Designing a nanobody against ferrous iron transport protein A

The target is ferrous iron transport protein A from Burkholderiales: MRPEVSVPVTLDDALLRQPLQVDGIDVTGAPPEWATWLSDIGFVPGERVMLLHRAAMGGDPLVARIGLSTFALRRAEAACIQVSVPAGA

The starting binder is a nanobody, numbered sequentially along its chain: DVQLVESGGGLVQAGGSLRVSCAASGRTSSIISMGWFRQAPGKEREFVAAILWISGSTYYADSVKGRFTISRDSAKNTVYLQMNSLKPEDTAVYYCAASRTFHPFDPGDESLIDYWGQGTQVTVSS

Modelled complex:
């Protein structure tokens, strides 16, 4: 077990500027079509992701980089994106 | 530092077709989406279509789905809007838009648009 690894479960809870990877999309409690929409723009397992910005007071939207693209997402949409620290970090 | 120049607007009869284009120049390397908004006289500007530069994913307002097609030529930093089955309600000034951040679940969010063109008039007569 490696100590001190910070591993958020969803993108909406990530630390700013923390390098992460996408583990998958979970739309339980969200419109099921969101899974296809998120994967189509690059949120697929293994892809690198980083949260760049939160609105003041933790509100909407969040800004995330996925691959070479930058997207604004609401917290509910980002909560569907499961993430972890890449291996070897 | 990015300039957007539209062309191809004009007058067309209802049921006709028109293609408008928008060429981007300057410091374009940070642009991740380009697209189109339109404004009819006396109305708020509204989203029409957008395309993501890397993936090619497209987004359309419900009012134009099936009739309009957005496409890109990445070598020329140019996007096109092919407008078919035009209606008088499509009459508007069409503005090219480009952004460094895109909101895929709300593509009409103008607060994220970084660059606008000057607009090109499209007029559809009955």
């Amino acid at each position: 077990m490696r100590p001190e690894v910070s591993v958020p479960v969803t993108l909406d809870d990530a630390l700013l500027r923390q390098p992460l990877q996408v583990d998958g999309i979970d739309v339980t409690g969200a419109p099921p079509e969101w899974a296809t929409w998120l994967s189509d723009i690059g949120f697929v397992p293994g892809e690198r992701v980083m949260l760049l910005h939160r609105a003041a007071m933790g509100g909407d939207p969040l800004v995330a980089r996925i691959g070479l693209s930058t997207f604004a997402l609401r917290r509910a949409e980002a909560a569907c994106i499961q993430v972890s620290v890449p291996a070897g970090a | 530092d990015v300039q957007l120049v539209e062309s191809g607007g004009g007058l067309v009869q209802a049921g006709g077709s028109l293609r408008v284009s928008c060429a981007a120049s300057g410091r374009t390397s940070s642009i991740i989406s380009m697209g189109w908004f339109r404004q009819a006289p006396g109305k708020e500007r509204e989203f029409v279509a957008a395309i993501l530069w890397i993936s090619g994913s497209t987004y359309y307002a419900d009012s134009v789905k099936g009739r309009f097609t957005i496409s890109r030529d990445s070598a020329k930093n140019t996007v096109y809007l092919q407008m078919n089955s035009l209606k008088p309600e499509d009459t508007a000034v069409y503005y090219c838009a480009a952004s460094r951040t895109f909101h895929p679940f709300d593509p009409g969010d103008e607060s994220l648009i970084d660059y606008w063109g000057q607009g090109t008039q499209v007029t559809v007569s009955s």

All structures and effects on binding described here are computed predictions, not measurements.

How does Leu52Arg/Asp106Tyr alter the way the binder recognises the target? Predicted recognition worsens sharply. In the parent, Leu52 in CDR2 rests against the target's Ile41 and Phe71, while Asp106 in CDR3 forms a salt bridge with the target's Arg74. The mutant has no reliable pose. A charge beside that hydrophobic patch or the loss of the ion pair could be responsible.

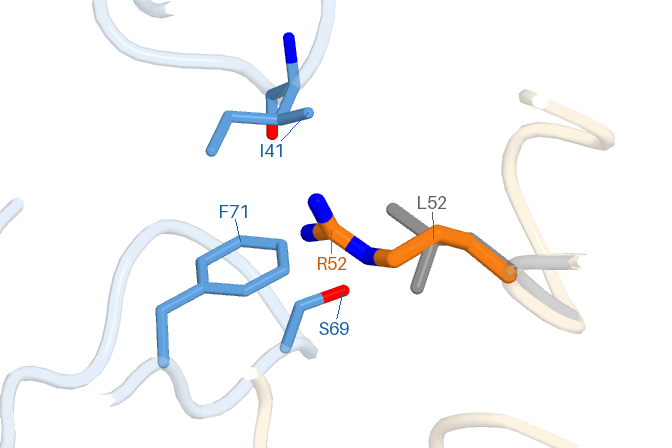
Leu52Arg overlaid on the parent's pose near target Ile41, Ser69 and Phe71, with the old side chain gray, the new one orange and target residues blue. The close-ups each come from a single predicted structure, whose polar contacts are dashed; a bond that most other predictions lack is treated as absent in the text.

What is the net effect on binding of Phe105Leu? A large predicted loss. The parent's CDR3 residue Phe105 lies against the target's Trp34, Trp37, Leu38, Leu73 and Glu77, and with leucine the binder cannot be placed with confidence. Leucine is hydrophobic too, but probably lacks the breadth to cover this tryptophan-rich surface.

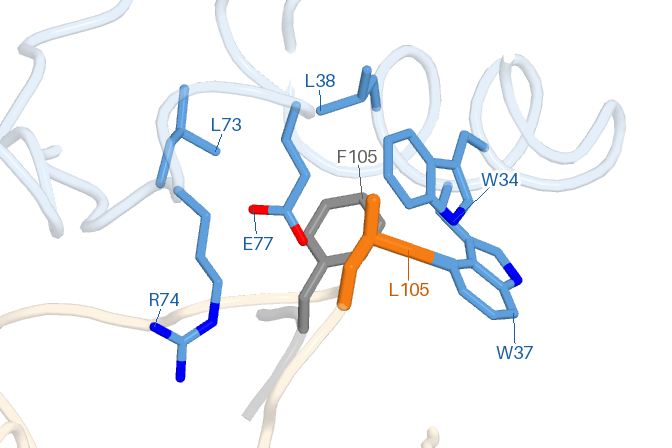
Phe105Leu with target Trp34, Trp37, Leu38, Leu73, Arg74 and Glu77.

What does Phe102Thr do to binding? It is predicted to weaken it greatly. Phe102, in CDR3, makes backbone-to-backbone hydrogen bonds with the target's strand at Thr70 and Ala72 and leans on Phe71 between them. Threonine offers the same backbone groups, yet no clear pose emerges, suggesting that the ring helps hold the pairing in place.

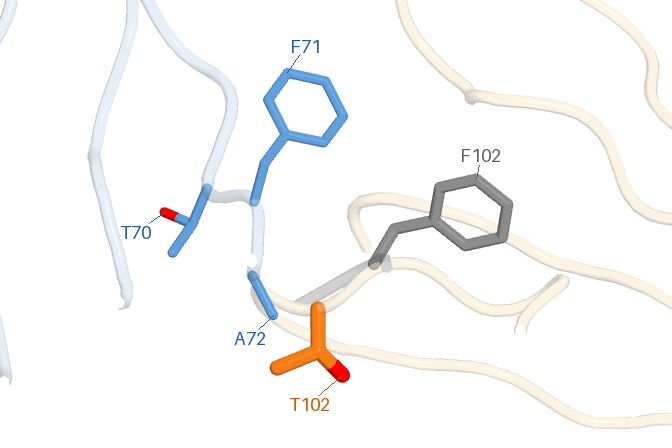
Phe102Thr superimposed on the parent's pose, beside target Thr70, Phe71 and Ala72.

With Leu52Met/Tyr59Phe, does binding drop? Yes, the predicted drop is steep. In the parent's CDR2, Leu52 meets target Ile41 and Phe71, and Tyr59 only grazes Ile41. Both substitutions are conservative, yet the mutant's placement is uncertain. The contacts do not reveal which one matters.

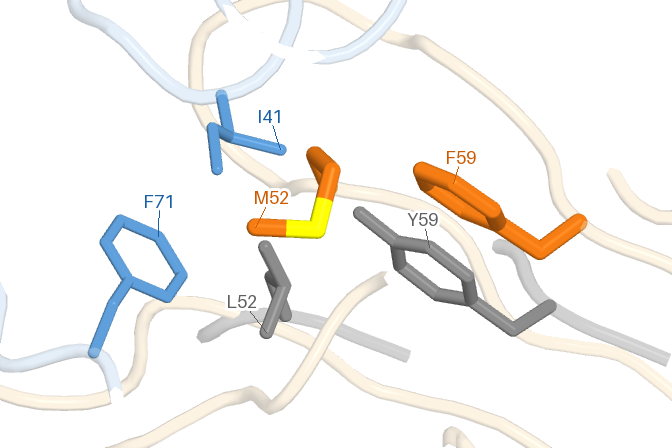
Leu52Met/Tyr59Phe with target Ile41 and Phe71.

Does binding survive Phe105Ile intact? No, it is expected to weaken severely. Phenylalanine's contacts around the target's Trp34 and Trp37 give way to an unsettled complex. Isoleucine fares like leucine, strengthening the inference that this site needs a flat aromatic ring.

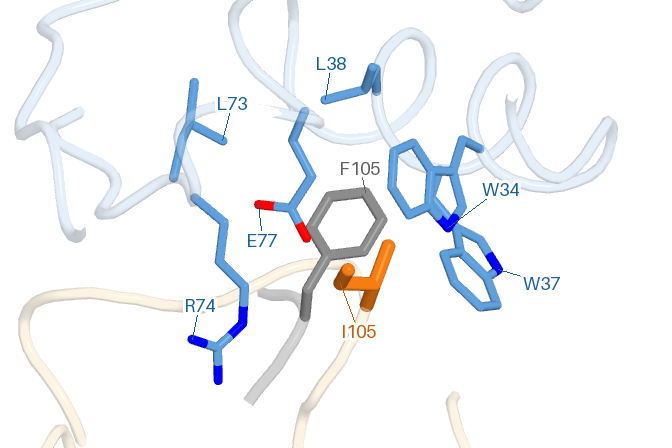
Phe105Ile with target Trp34, Trp37, Leu38, Leu73, Arg74 and Glu77.

How does Phe102Tyr/Pro104Asp change recognition? It becomes much worse in the prediction, with no dependable pose. The parent's Phe102 lies along the target strand, and Pro104 nestles against target Ile41, Phe71 and Leu73. Aspartate would bring charge to that nonpolar patch and loosen CDR3, although the new hydroxyl at 102 may also contribute.

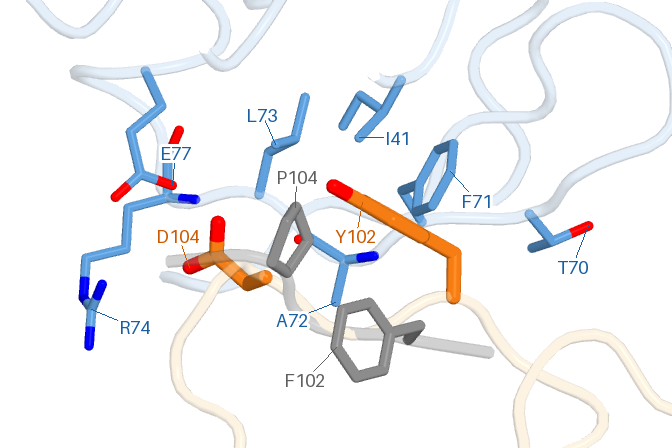
Phe102Tyr/Pro104Asp overlaid on the parent's pose, near target Ile41, Thr70, Phe71, Ala72 and Leu73.

What is the net effect of Ile54Asn? Predicted binding falls a long way. Ile54, in CDR2, presses on the target's loop residue Leu68, whereas asparagine merely brushes Leu68 and Ser69. The binder's Leu52 also loses target Ile41, though its Thr101 gains target Val63. In this parent, a hydrophobic contact seems to be given up with too little in return.

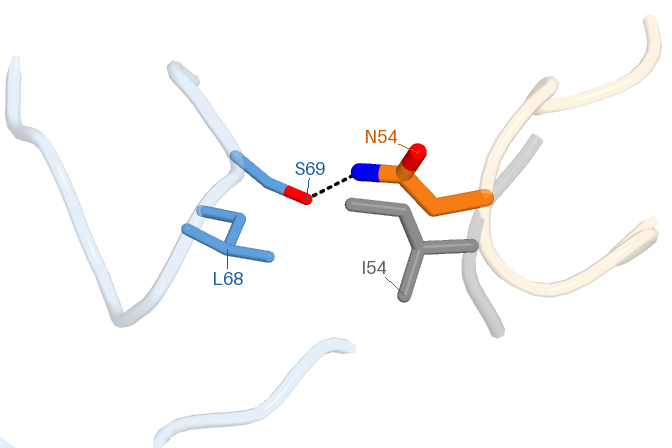
Ile54Asn with target Leu68 and Ser69.

What does Leu52Asp/Ser55Thr do to binding? It weakens predicted binding drastically, leaving the pose unresolved. The parent's Ser55, in CDR2, hardly reaches target Asp40, so the likelier cause is a carboxylate replacing leucine against target Ile41 and Phe71. The two substitutions are not tested apart, however.

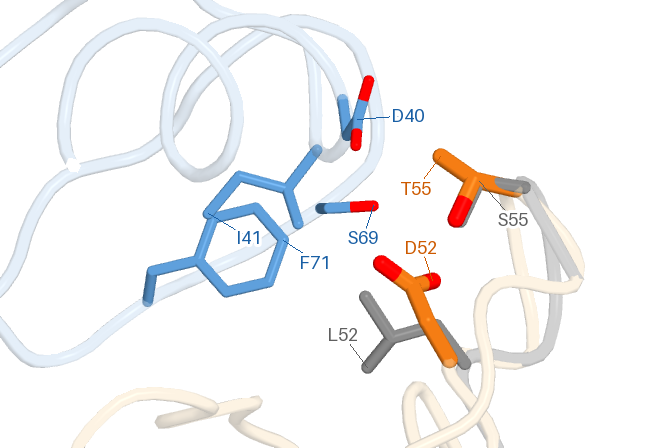
Leu52Asp/Ser55Thr superimposed on the parent's pose, with target Asp40, Ile41, Ser69 and Phe71.

With Ile32Thr, does binding drop? No, it is predicted to climb. Ile32, in CDR1, sits against the target's Ser69, Thr70 and Phe71. Threonine keeps the contacts with Ser69 and Phe71 and adds a hydrogen bond to the backbone of Thr70. The binder's His103 also gains a hydrogen bond to the target's Ala72 backbone, while Phe105 loses target Leu73. Threonine probably suits this strand because it retains a branched shape while supplying a polar partner. This mutant becomes the parent.

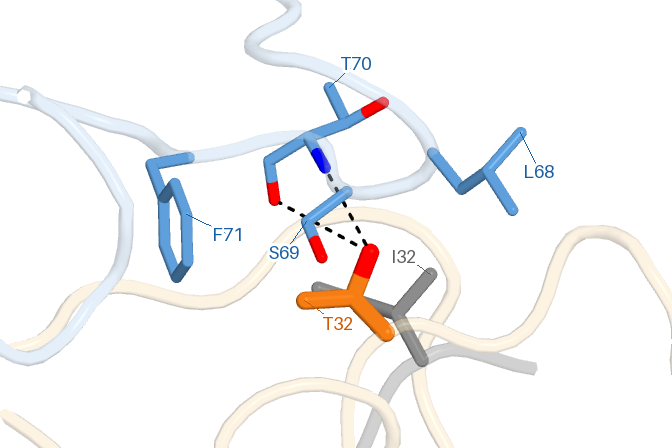
Ile32Thr with target Leu68, Ser69, Thr70 and Phe71.

Does binding survive Ile54Ser/Phe105Tyr intact? No, the prediction is weaker. Ser54 trades contact with target Leu68 for a hydrogen bond to Ser69. Tyr105 meets target Leu73 and Arg74 in place of Trp34, Trp37, Leu38 and Glu77. The binder's Pro104 shifts from target Ile41 and Leu73 to Trp37, and His103 loses its hydrogen bond. The ring's departure from the tryptophans is a plausible cause, but serine may share the blame.

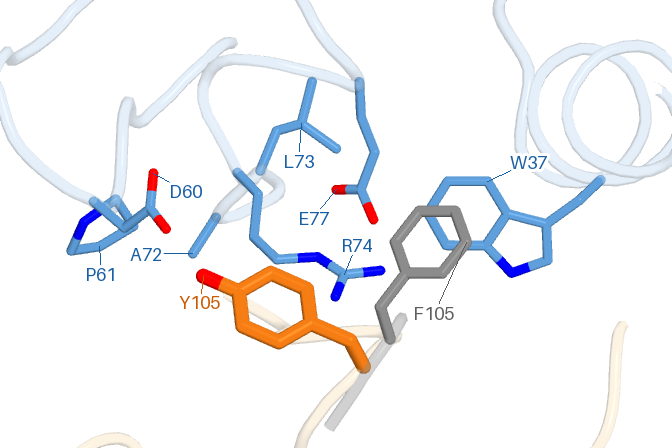
Phe105Tyr with target residues including Trp37, Leu73, Arg74 and Glu77.

How does Thr101Phe alter recognition? Predicted recognition deteriorates badly. Thr101, in CDR3, fits against the target's Thr70, Phe71 and Ala72, and phenylalanine yields no trustworthy pose. The ring may be too bulky for a position so close to the strand.

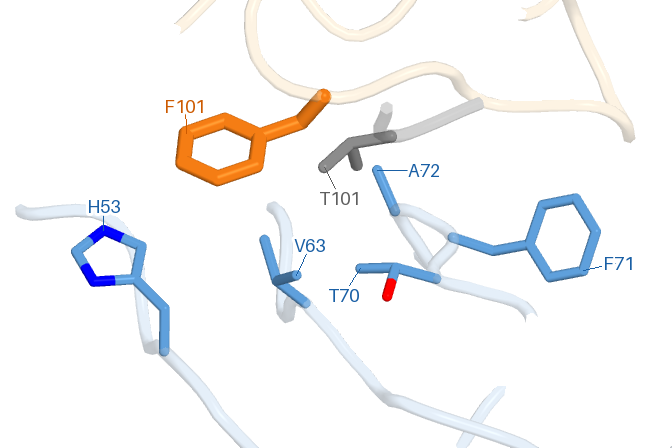
Thr101Phe with target His53, Val63, Thr70, Phe71 and Ala72.

What is the net effect of Thr101Ile/His103Ser? A predicted gain in binding. Ile101 keeps threonine's three contacts and also reaches target Val63. Ser103, in CDR3, only skims target Ala72, giving up histidine's hydrogen bond and its packing against Ala72 and Arg74. The binder's Pro104 gains target Trp37, and Phe105 loses Leu38. Isoleucine may extend the hydrophobic contact without phenylalanine's bulk, but neither substitution can be credited alone. Both pass into the new parent.

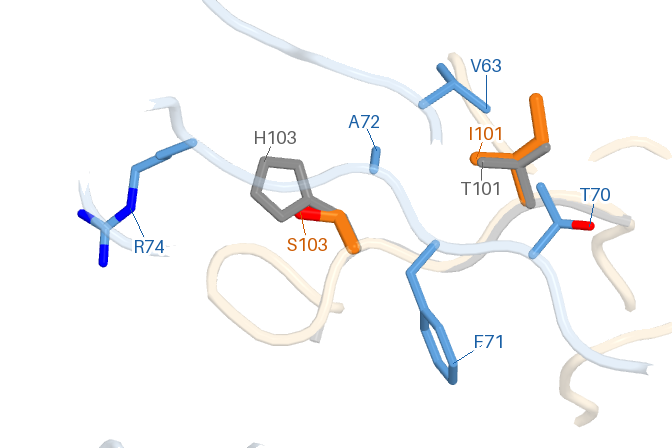
Thr101Ile/His103Ser with target Val63, Thr70, Phe71, Ala72 and Arg74.

What does Ile31Thr do to binding? Nothing notable; predicted binding holds steady. Neither side chain at this CDR1 position keeps contact with the target, which probably explains the indifference. The parent retains isoleucine.

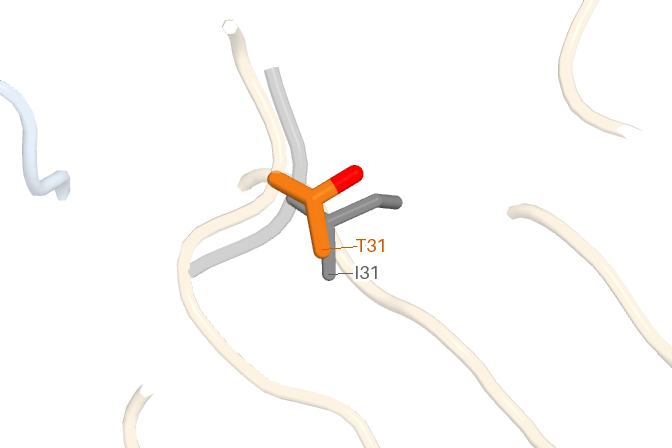
Ile31Thr, with no target residue near enough to draw.

With Ile54Asn on the present parent, does binding drop? No, it is predicted to stay about level. Asparagine again gives up packing on target Leu68, but now forms a hydrogen bond to Ser69. That bond may compensate, or the substitutions adopted since may make the binder less reliant on this position. A substitution's effect can depend on its background. Ile54 stays.

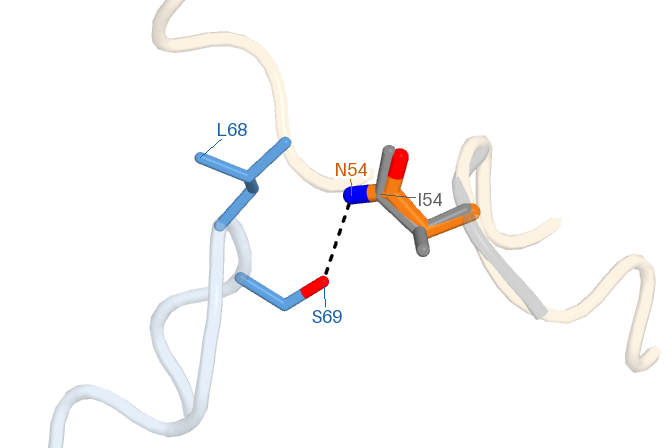
Ile54Asn with target Leu68 and Ser69.

Does binding survive Phe102Trp intact? No, it suffers a large predicted loss. Tryptophan preserves the backbone hydrogen bonds to target Thr70 and Ala72 and the contact with Phe71, while the binder's Pro104 loses target Trp37. The larger ring may disturb CDR3, but so small a change in contacts does not fully explain the result.

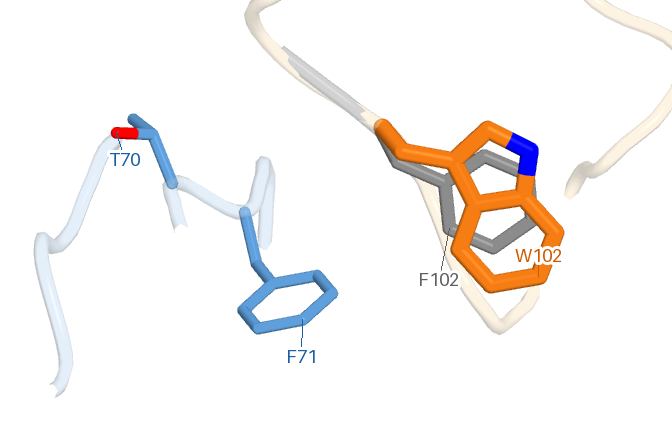
Phe102Trp with target Thr70 and Phe71.

How does Ile113Val affect recognition? It is essentially unchanged in the prediction. This CDR3 position has no lasting target contact with either side chain. The binder's Phe105 picks up target Ala72 without evident benefit, and the parent is kept.

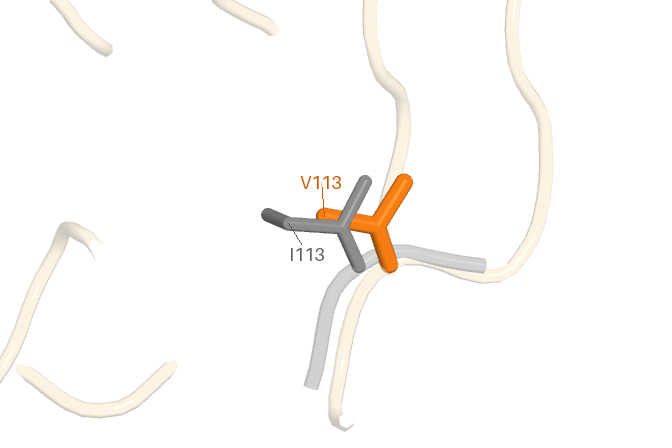
Ile113Val, with no target residue within drawing range.

The best design carries Ile32Thr/Thr101Ile/His103Ser, has a confidently modelled interface and is predicted to bind far better than the start: DVQLVESGGGLVQAGGSLRVSCAASGRTSSITSMGWFRQAPGKEREFVAAILWISGSTYYADSVKGRFTISRDSAKNTVYLQMNSLKPEDTAVYYCAASRIFSPFDPGDESLIDYWGQGTQVTVSS

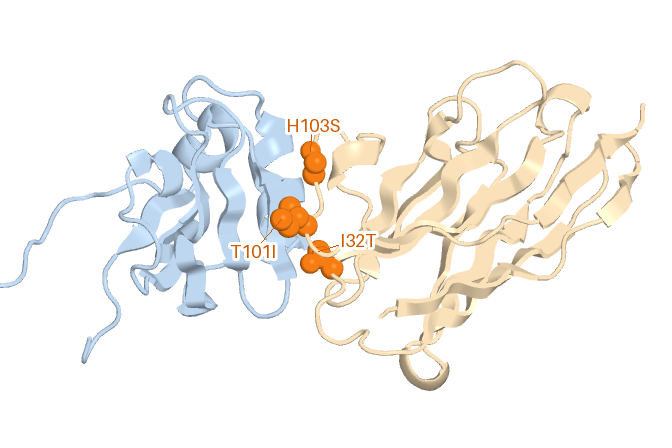
The final complex, with the target pale blue, the binder pale orange and the side chains that differ from the start as orange spheres.

The predictions favor a binder that pairs with the target's strand from Ser69 to Ala72 and covers the hydrophobic surface beside it. At binder position 102 they favor phenylalanine, hydrogen bonded through its backbone to target Thr70 and Ala72; smaller threonine and larger tryptophan both fare poorly. At 105 they favor phenylalanine against target Trp34 and Trp37, where aliphatic replacements are costly. Threonine at 32 adds a hydrogen bond to the strand's backbone, and isoleucine at 101, tested together with serine at 103, reaches target Val63.

The favored design also keeps Leu52 against target Ile41 and Phe71, and Pro104 against target Trp37, Phe71 and Leu73, though both are only ever replaced alongside another residue. Isoleucine at 54 suits target Leu68, with asparagine tolerated only in the improved background, and the conservative or small changes tried at 31 and 113 matter little. The predictions argue against a bulky ring at 101, against resizing the rings at 102 and 105 and, more tentatively, against charge on the nonpolar patch around the target's Ile41 and Phe71.